The target is an LpdD-like chaperone-like domain-containing protein from Eubacteriales: MEVRGTAVVTGNGIVVHLFGGELPHVGSIVVSQPRPSLQAGGGTSCTSSTLNLVGHKDDELARPVAEMLSRKLNQVVVVVAGVHVDAATAQEIRQLSQHGMGVAKRLLEQITDSG

The starting design is a 94-residue minibinder: SVYTVRQRRLGGGGFRIITISVPPSSSPESEEEEEEEERRAMQELLRAAAEALRLRSRNRESREAAERLIERVEAADDFEEAERLASEIFRRLQ

Backbone model:
Amino acid sequence: MEVRGTAVVTGNGIVVHLFGGELPHVGSIVVSQPRPSLQAGGGTSCTSSTLNLVGHKDDELARPVAEMLSRKLNQVVVVVAGVHVDAATAQEIRQLSQHGMGVAKRLLEQITDSG
Amino acid sequence: SVYTVRQRRLGGGGFRIITISVPPSSSPESEEEEEEEERRAMQELLRAAAEALRLRSRNRESREAAERLIERVEAADDFEEAERLASEIFRRLQ
Repeated sequence: MEVRGTAVVTGNGIVVHLFGGELPHVGSIVVSQPRPSLQAGGGTSCTSSTLNLVGHKDDELARPVAEMLSRKLNQVVVVVAGVHVDAATAQEIRQLSQHGMGVAKRLLEQITDSG
Repeated sequence: SVYTVRQRRLGGGGFRIITISVPPSSSPESEEEEEEEERRAMQELLRAAAEALRLRSRNRESREAAERLIERVEAADDFEEAERLASEIFRRLQ
């Protein structure tokens, strides 16, 4: 089951479109903003805002993707997700999530590999 | 390969477009086809982002502005216009 991710990288942040399933749509929008961690050891955490449409499960993928990218890149990340298949089984949903996170990890690699 | 990567730099190197497909998608037959696929991927992203603005709008003015952006996205046919739209849409999404 195919998942495609497109990222537009700017000097001020990143917009990511996660697309999967049969038709383009918008199921979830997540904006993640990096912030310094207050925990011992420091590092980067983030604050996220999510808008979900119509009982979609897209935010179960979009939010972790946005937060991972925002923390790792220390930038504002907007994820717009439309990963849906009509009558999807639990296994298909898990596969979409695994493929979607795989896409996000590859985007991170490409963004950080300034080649 | 487990995935396909396509990347393009725009605006004199100020923007990057990166597309990842899992599983890999078909390879384009030519440089012209590759560029068209990248342009369509950019347009799909912009359409989704402008729809996000519309869905988040809090009043008629902002909703209508987002709808006009959607119309511009649908009419865009080159990377220069796509870059201008990306800058405007992203600024508003933040």

The site combines the target's sheet with a neighbouring helix. The binder's second strand pairs with target V3, G5, A7 and V9, and its side chains reach the target helix from H99 to I111. The binder's first helix crosses the sheet, while its third meets the target around G13, I14 and V78. No binding measurements enter this account; all structures and outcomes are predicted.

## Mutant 1

Owing to I to M at position 17, I to V at 20 and R to K at 58, the complex is predicted to strengthen. Binder M17 rests on target T6, which isoleucine only grazed. Binder V20 keeps the backbone bond to target G5 and contact with V103, R106 and L107, while position 58 stays clear. No single substitution can be credited, and all three carry forward in the best design so far.

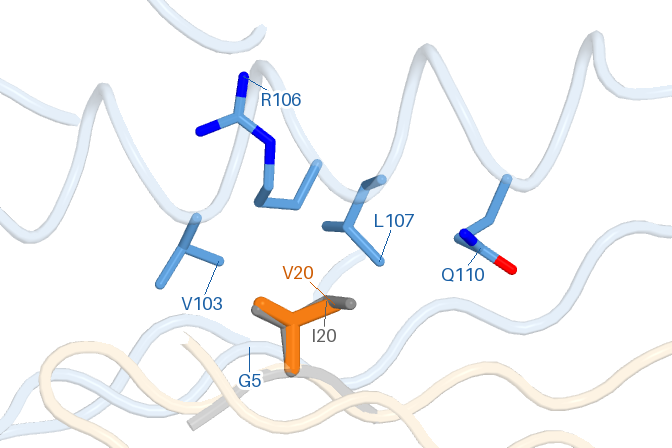
I to V at position 20, with the old side chain gray, the new one orange, and target G5, V103, R106 and L107 blue. Each close-up shows one of several predicted models, with close polar atoms joined by dashes; a bond that most other predictions lack is treated as absent in the text.

## Mutant 2

Consider F to G at position 15, V to L at 22 and L to Y at 45. Together they greatly hurt predicted binding, leaving no reliable placement. Glycine removes the ring that covered target V8 and T10, and tyrosine may crowd the sheet around target T6 and H17, but the effects cannot be separated.

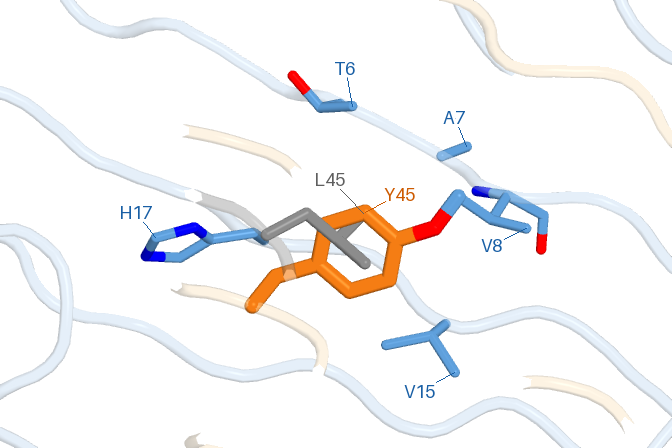
L to Y at position 45, with target T6, A7, V8, V15 and H17.

## Mutant 3

Here Q to H at position 7, E to L at 51 and L to F at 55 lower predicted binding. Histidine gives up a hydrogen bond to target Q110. Binder positions 51 and 55 both leave target V26 for target L51, and binder A48 loses target H17, suggesting that the first helix sits differently.

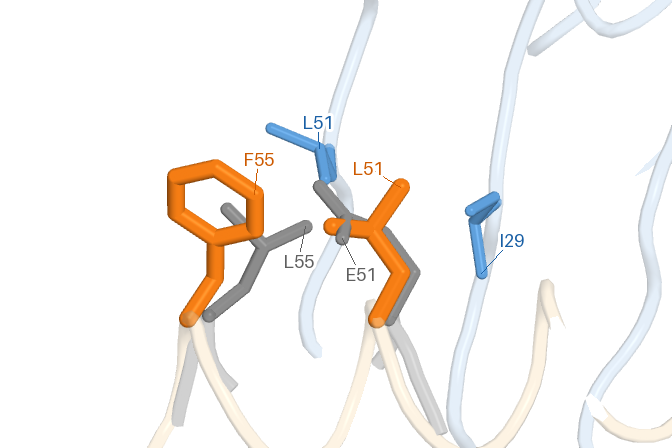
L to F at 55 and E to L at 51, with target I29 and L51 and the old binder laid onto the new pose.

## Mutant 4

For Q to H at position 7, L to F at 10 and E to D at 51, the binding outlook is likely negative. The hydrogen bond to target Q110 disappears again, binder F10 finds no lasting partner, and the shorter D51 scarcely reaches target V26. Any of these could contribute.

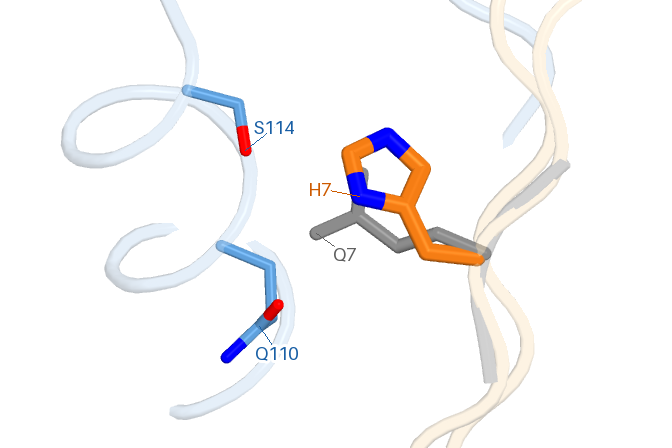
Q to H at position 7, with target Q110 and S114.

## Mutant 5

The mutant with Q to S at position 7, S to Y at 21 and L to R at 45 is a far weaker predicted binder than the best design so far, with no dependable pose. The old residues at 7 and 21 hydrogen-bonded to target Q110 and E2. Arginine at 45 would bring charge against target A7 and V8, a plausible but unisolated cause.

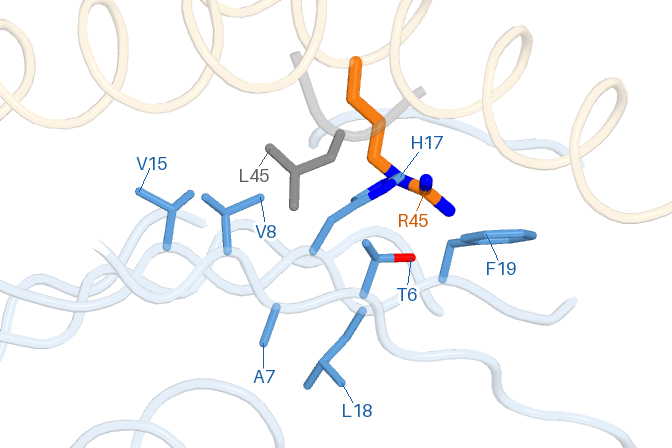
L to R at position 45, laid onto the earlier design's pose, with target T6, A7, V8 and H17.

## Mutant 6

With V to Q at position 22, the modelled complex holds about as well as before. Valine paired with the backbone of target V3 and touched H99 and V103. Glutamine instead engages target E2, while binder Y3 picks up target V103. This end of the strand seems adaptable, but the substitution is not kept.

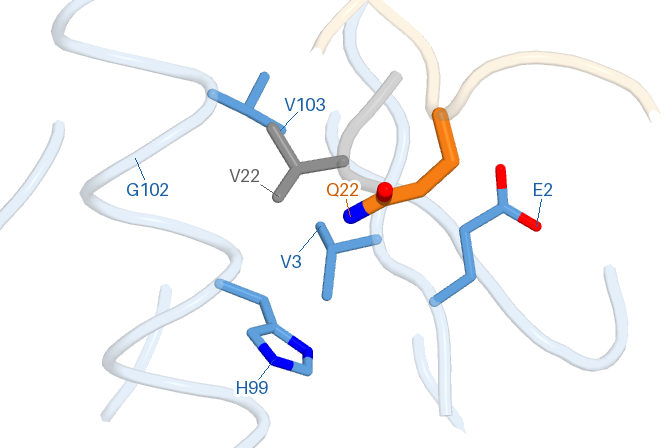
V to Q at position 22, with target E2, V3, H99 and V103.

## Mutant 7

Consider L to D at position 93. It badly hurts predicted binding. Leucine lay against target V78, whereas aspartate only brushes N12. A short, charged side chain probably suits this hydrophobic spot poorly. Binder L55 and R56 also lose target V26 and I29, respectively.

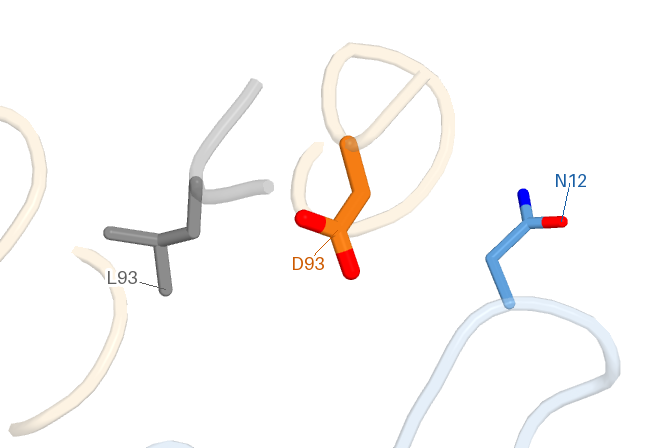
L to D at position 93, with target N12 and the old binder laid onto the new pose.

## Mutant 8

Here Y to W at position 3, S to D at 21 and V to F at 22 keep predicted binding steady. Binder W3 spreads over target G102, V103 and R106, and binder D21 trades a hydrogen bond to target E2 for a salt bridge with R4. However, binder F22 loses target V103, and binder R6 nears the like-charged target R4. Gains and costs may cancel, and nothing is kept.

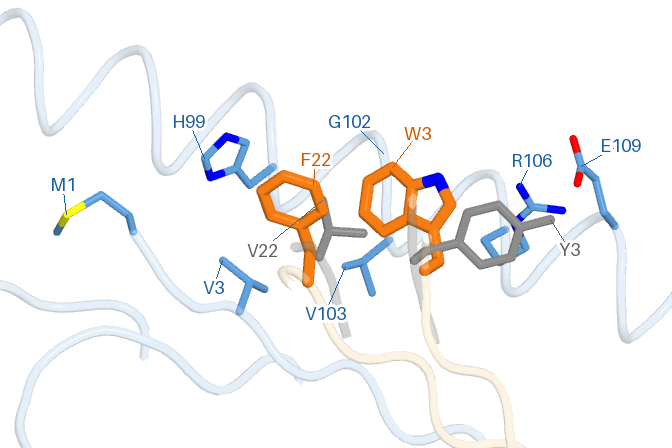
V to F at 22 and Y to W at 3, with target H99, G102, V103 and R106.

## Mutant 9

For F to W at position 90, the binding outlook is likely negative. Tryptophan retains phenylalanine's contacts with target N12 through V15, V76 and V78, and adds hydrogen bonds to T10 and N12. The contacts do not explain the decline, though the larger ring may fit awkwardly.

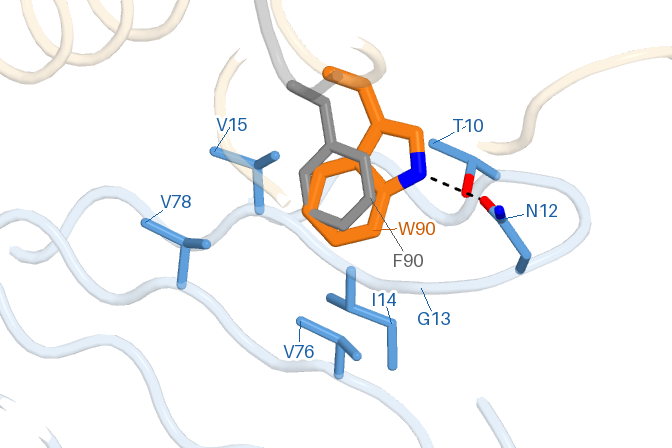
F to W at position 90, with target T10, N12, G13, I14 and V78.

## Mutant 10

The mutant with V to Y at position 20 is a far weaker predicted binder than the best design so far. Tyrosine keeps the backbone bond to target G5 but loses L107. Nearby, binder V22 unpairs from target V3, and binder Y3 leaves target R106. A space that accepts isoleucine or valine is probably too tight for this ring.

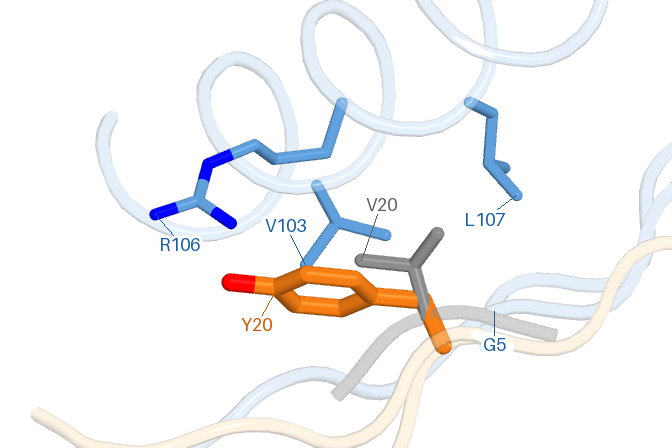
V to Y at position 20, with target G5, V103, R106 and L107.

## Mutant 11

With F to M at position 15, R to K at 16 and M to L at 42, predicted complex strength stays about the same. Binder M15 still covers target V8 and T10. Binder K16 keeps the strand pairing with target V9, but not arginine's hydrogen bonds to the backbone of target Q110 and I111. Binder L42 hardly reaches target V8, which binder M17 and F90 now touch, perhaps compensating. None is kept.

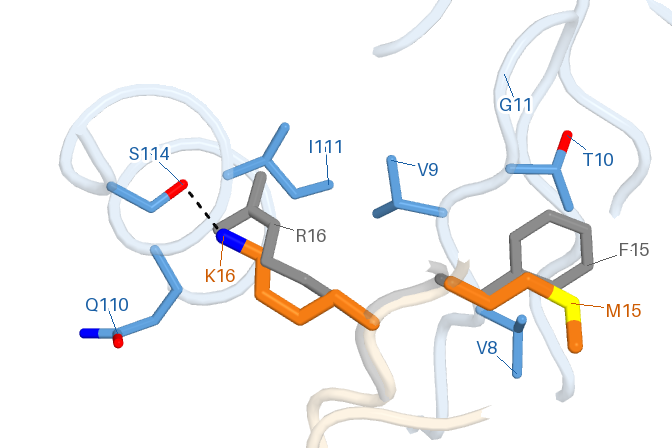
R to K at 16 and F to M at 15, with target V8, V9, T10, Q110 and I111.

## Mutant 12

Consider A to S at position 52, F to Y at 90 and L to F at 93. They greatly hurt predicted binding, and no convincing pose emerges. Alanine sat against target I29 and V80, and the other two against target V78. Added hydroxyls and bulk may disturb these nonpolar patches, though no one substitution can be blamed.

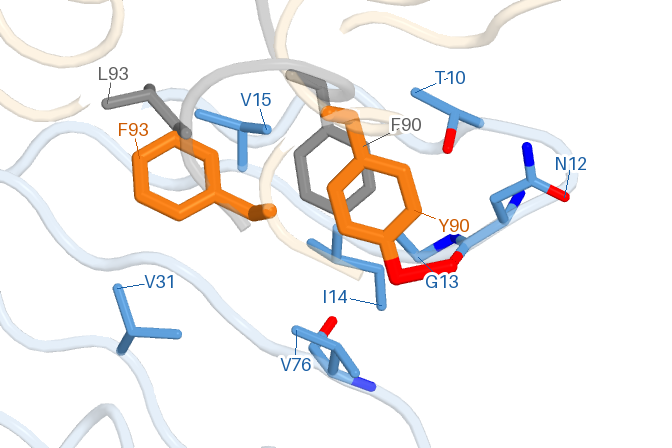
F to Y at 90 and L to F at 93, with target N12, G13, I14, V15 and V76.

## Mutant 13

Here E to D at position 51 lowers predicted binding. The charge is unchanged, but the side chain is one carbon shorter and only skims target V26. Glutamate's reach therefore seems to matter, and this substitution could account for the decline in mutant 4.

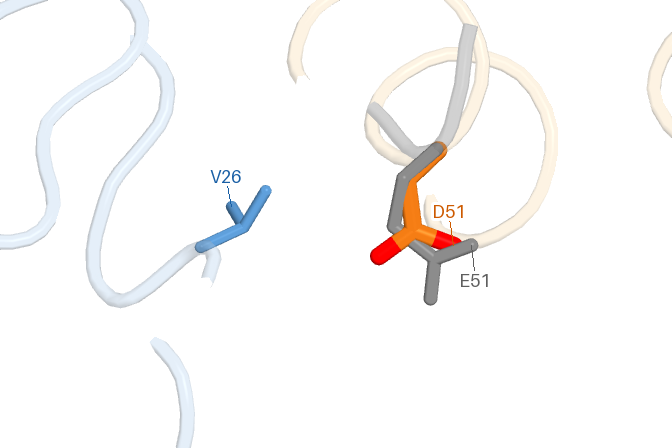
E to D at position 51, with target V26.

## Mutant 14

For R to L at position 56, the binding outlook is likely negative. Leucine touches target I29 and L51 just as arginine did, so the contacts offer no explanation. A hydrophobic neighbourhood does not guarantee that a more hydrophobic residue helps.

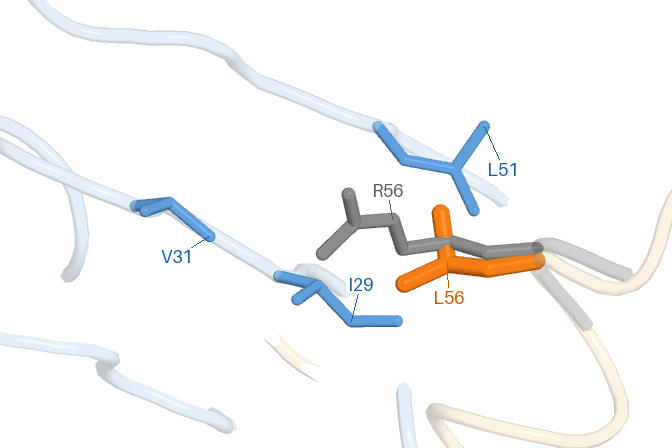
R to L at position 56, with target I29, V31 and L51.

## Mutant 15

The mutant with Y to K at position 3, F to T at 15 and L to A at 55 is predicted to bind about as well as the best design so far. Binder K3 leaves target R106, binder T15 only grazes target V8 through T10, and binder A55 keeps target L53 but loses V26. The large side chains appear dispensable in this combination, which is not kept.

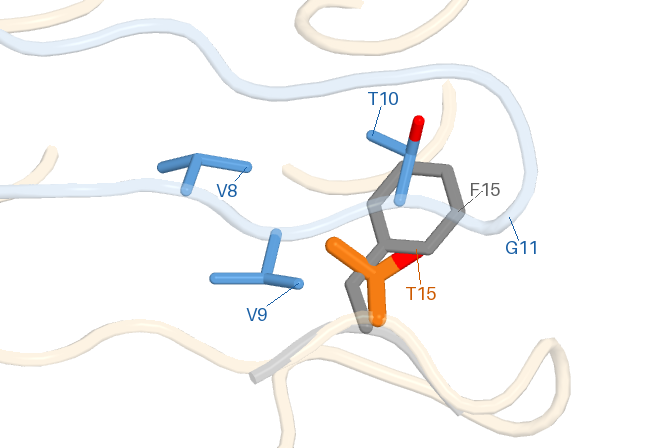
F to T at position 15, with target V8, V9 and T10.

## Mutant 16

Owing to F to M at position 90, the complex is predicted to strengthen. Methionine keeps target G13, I14, V76 and V78, gives up N12 and V15, and gains T10. Binder L10, F15 and R16 also settle against target V8, V9 and I111, respectively. A flexible nonpolar chain probably fits here better than either phenylalanine or tryptophan. This becomes the best design so far.

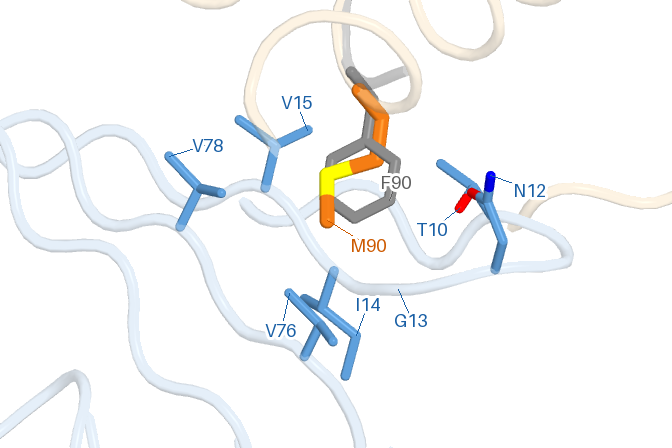
F to M at position 90, with target T10, G13, I14, V76 and V78.

## Mutant 17

Consider V to P at position 22. It leaves predicted binding about unchanged. Proline lacks a backbone NH, and the pairing with target V3 disappears as it moves from H99 and V103 to E2 and R4. As with glutamine, binder Y3 takes up target V103, possibly offsetting the loss. Valine stays.

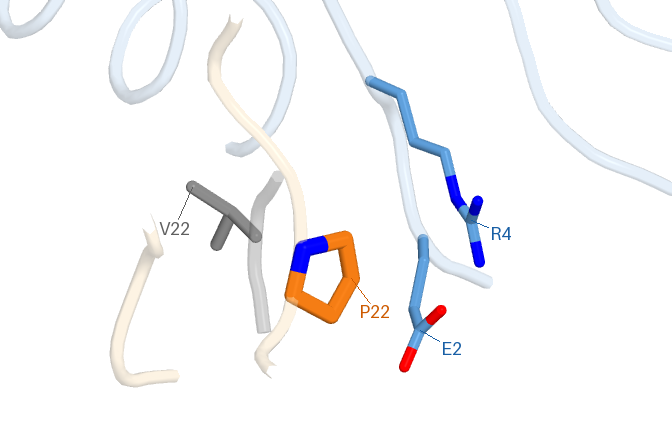
V to P at position 22, with target E2 and R4 and the old binder laid onto the new pose.

## Mutant 18

Here F to W at position 15 sharply lowers predicted binding. Tryptophan still meets target V8 and T10 but loses V9, while binder L10 and M90 lose target V8 and T10, respectively. Since smaller methionine and threonine were tolerated in combinations, excess bulk is a plausible cause.

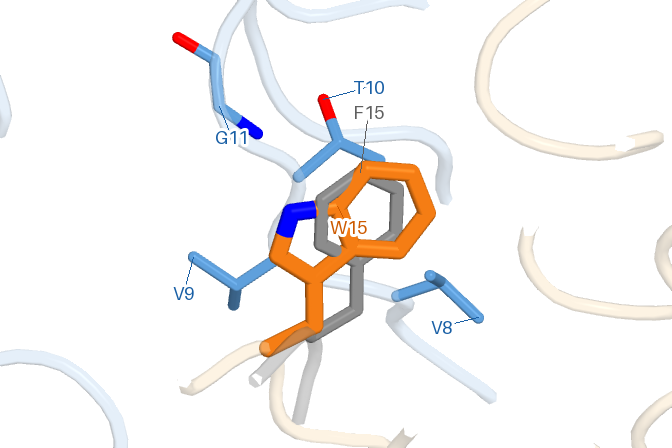
F to W at position 15, with target V8, V9, T10 and G11.

## What the target wants

The best design overall is mutant 16, carrying M17, V20, K58 and M90, and it is predicted to bind far better than the starting design: SVYTVRQRRLGGGGFRMITVSVPPSSSPESEEEEEEEERRAMQELLRAAAEALRLRSKNRESREAAERLIERVEAADDFEEAERLASEIMRRLQ

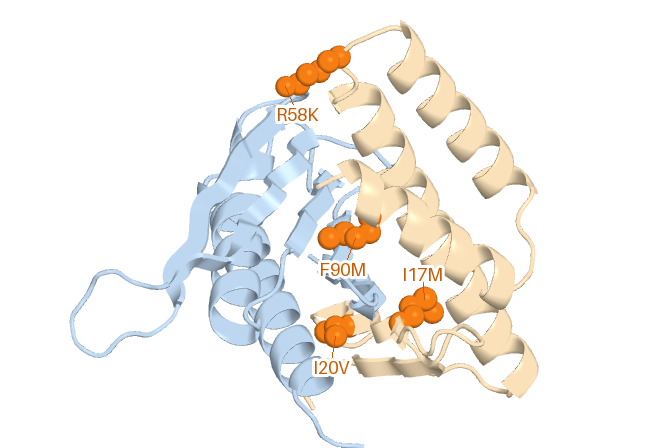
The final complex, with the target pale blue, the binder pale orange and side chains that differ from the start as orange spheres.

The predictions favor a binder strand that extends the target's sheet through positions 16, 18 and 20, with I18 and a compact, branched residue at 20 facing the target helix. They favor flexible methionine at 90 and leucine at 93 beside target V78, glutamate over aspartate at 51, and arginine over leucine at 56. Binder L45 and A52 supply nonpolar contact across the sheet, although their replacements were tested only in combinations.

Position 22 tolerates varied chemistry, as do 3 and 55 in some combinations. The models argue against tryptophan at 15 or 90, tyrosine at 20 and aspartate at 93.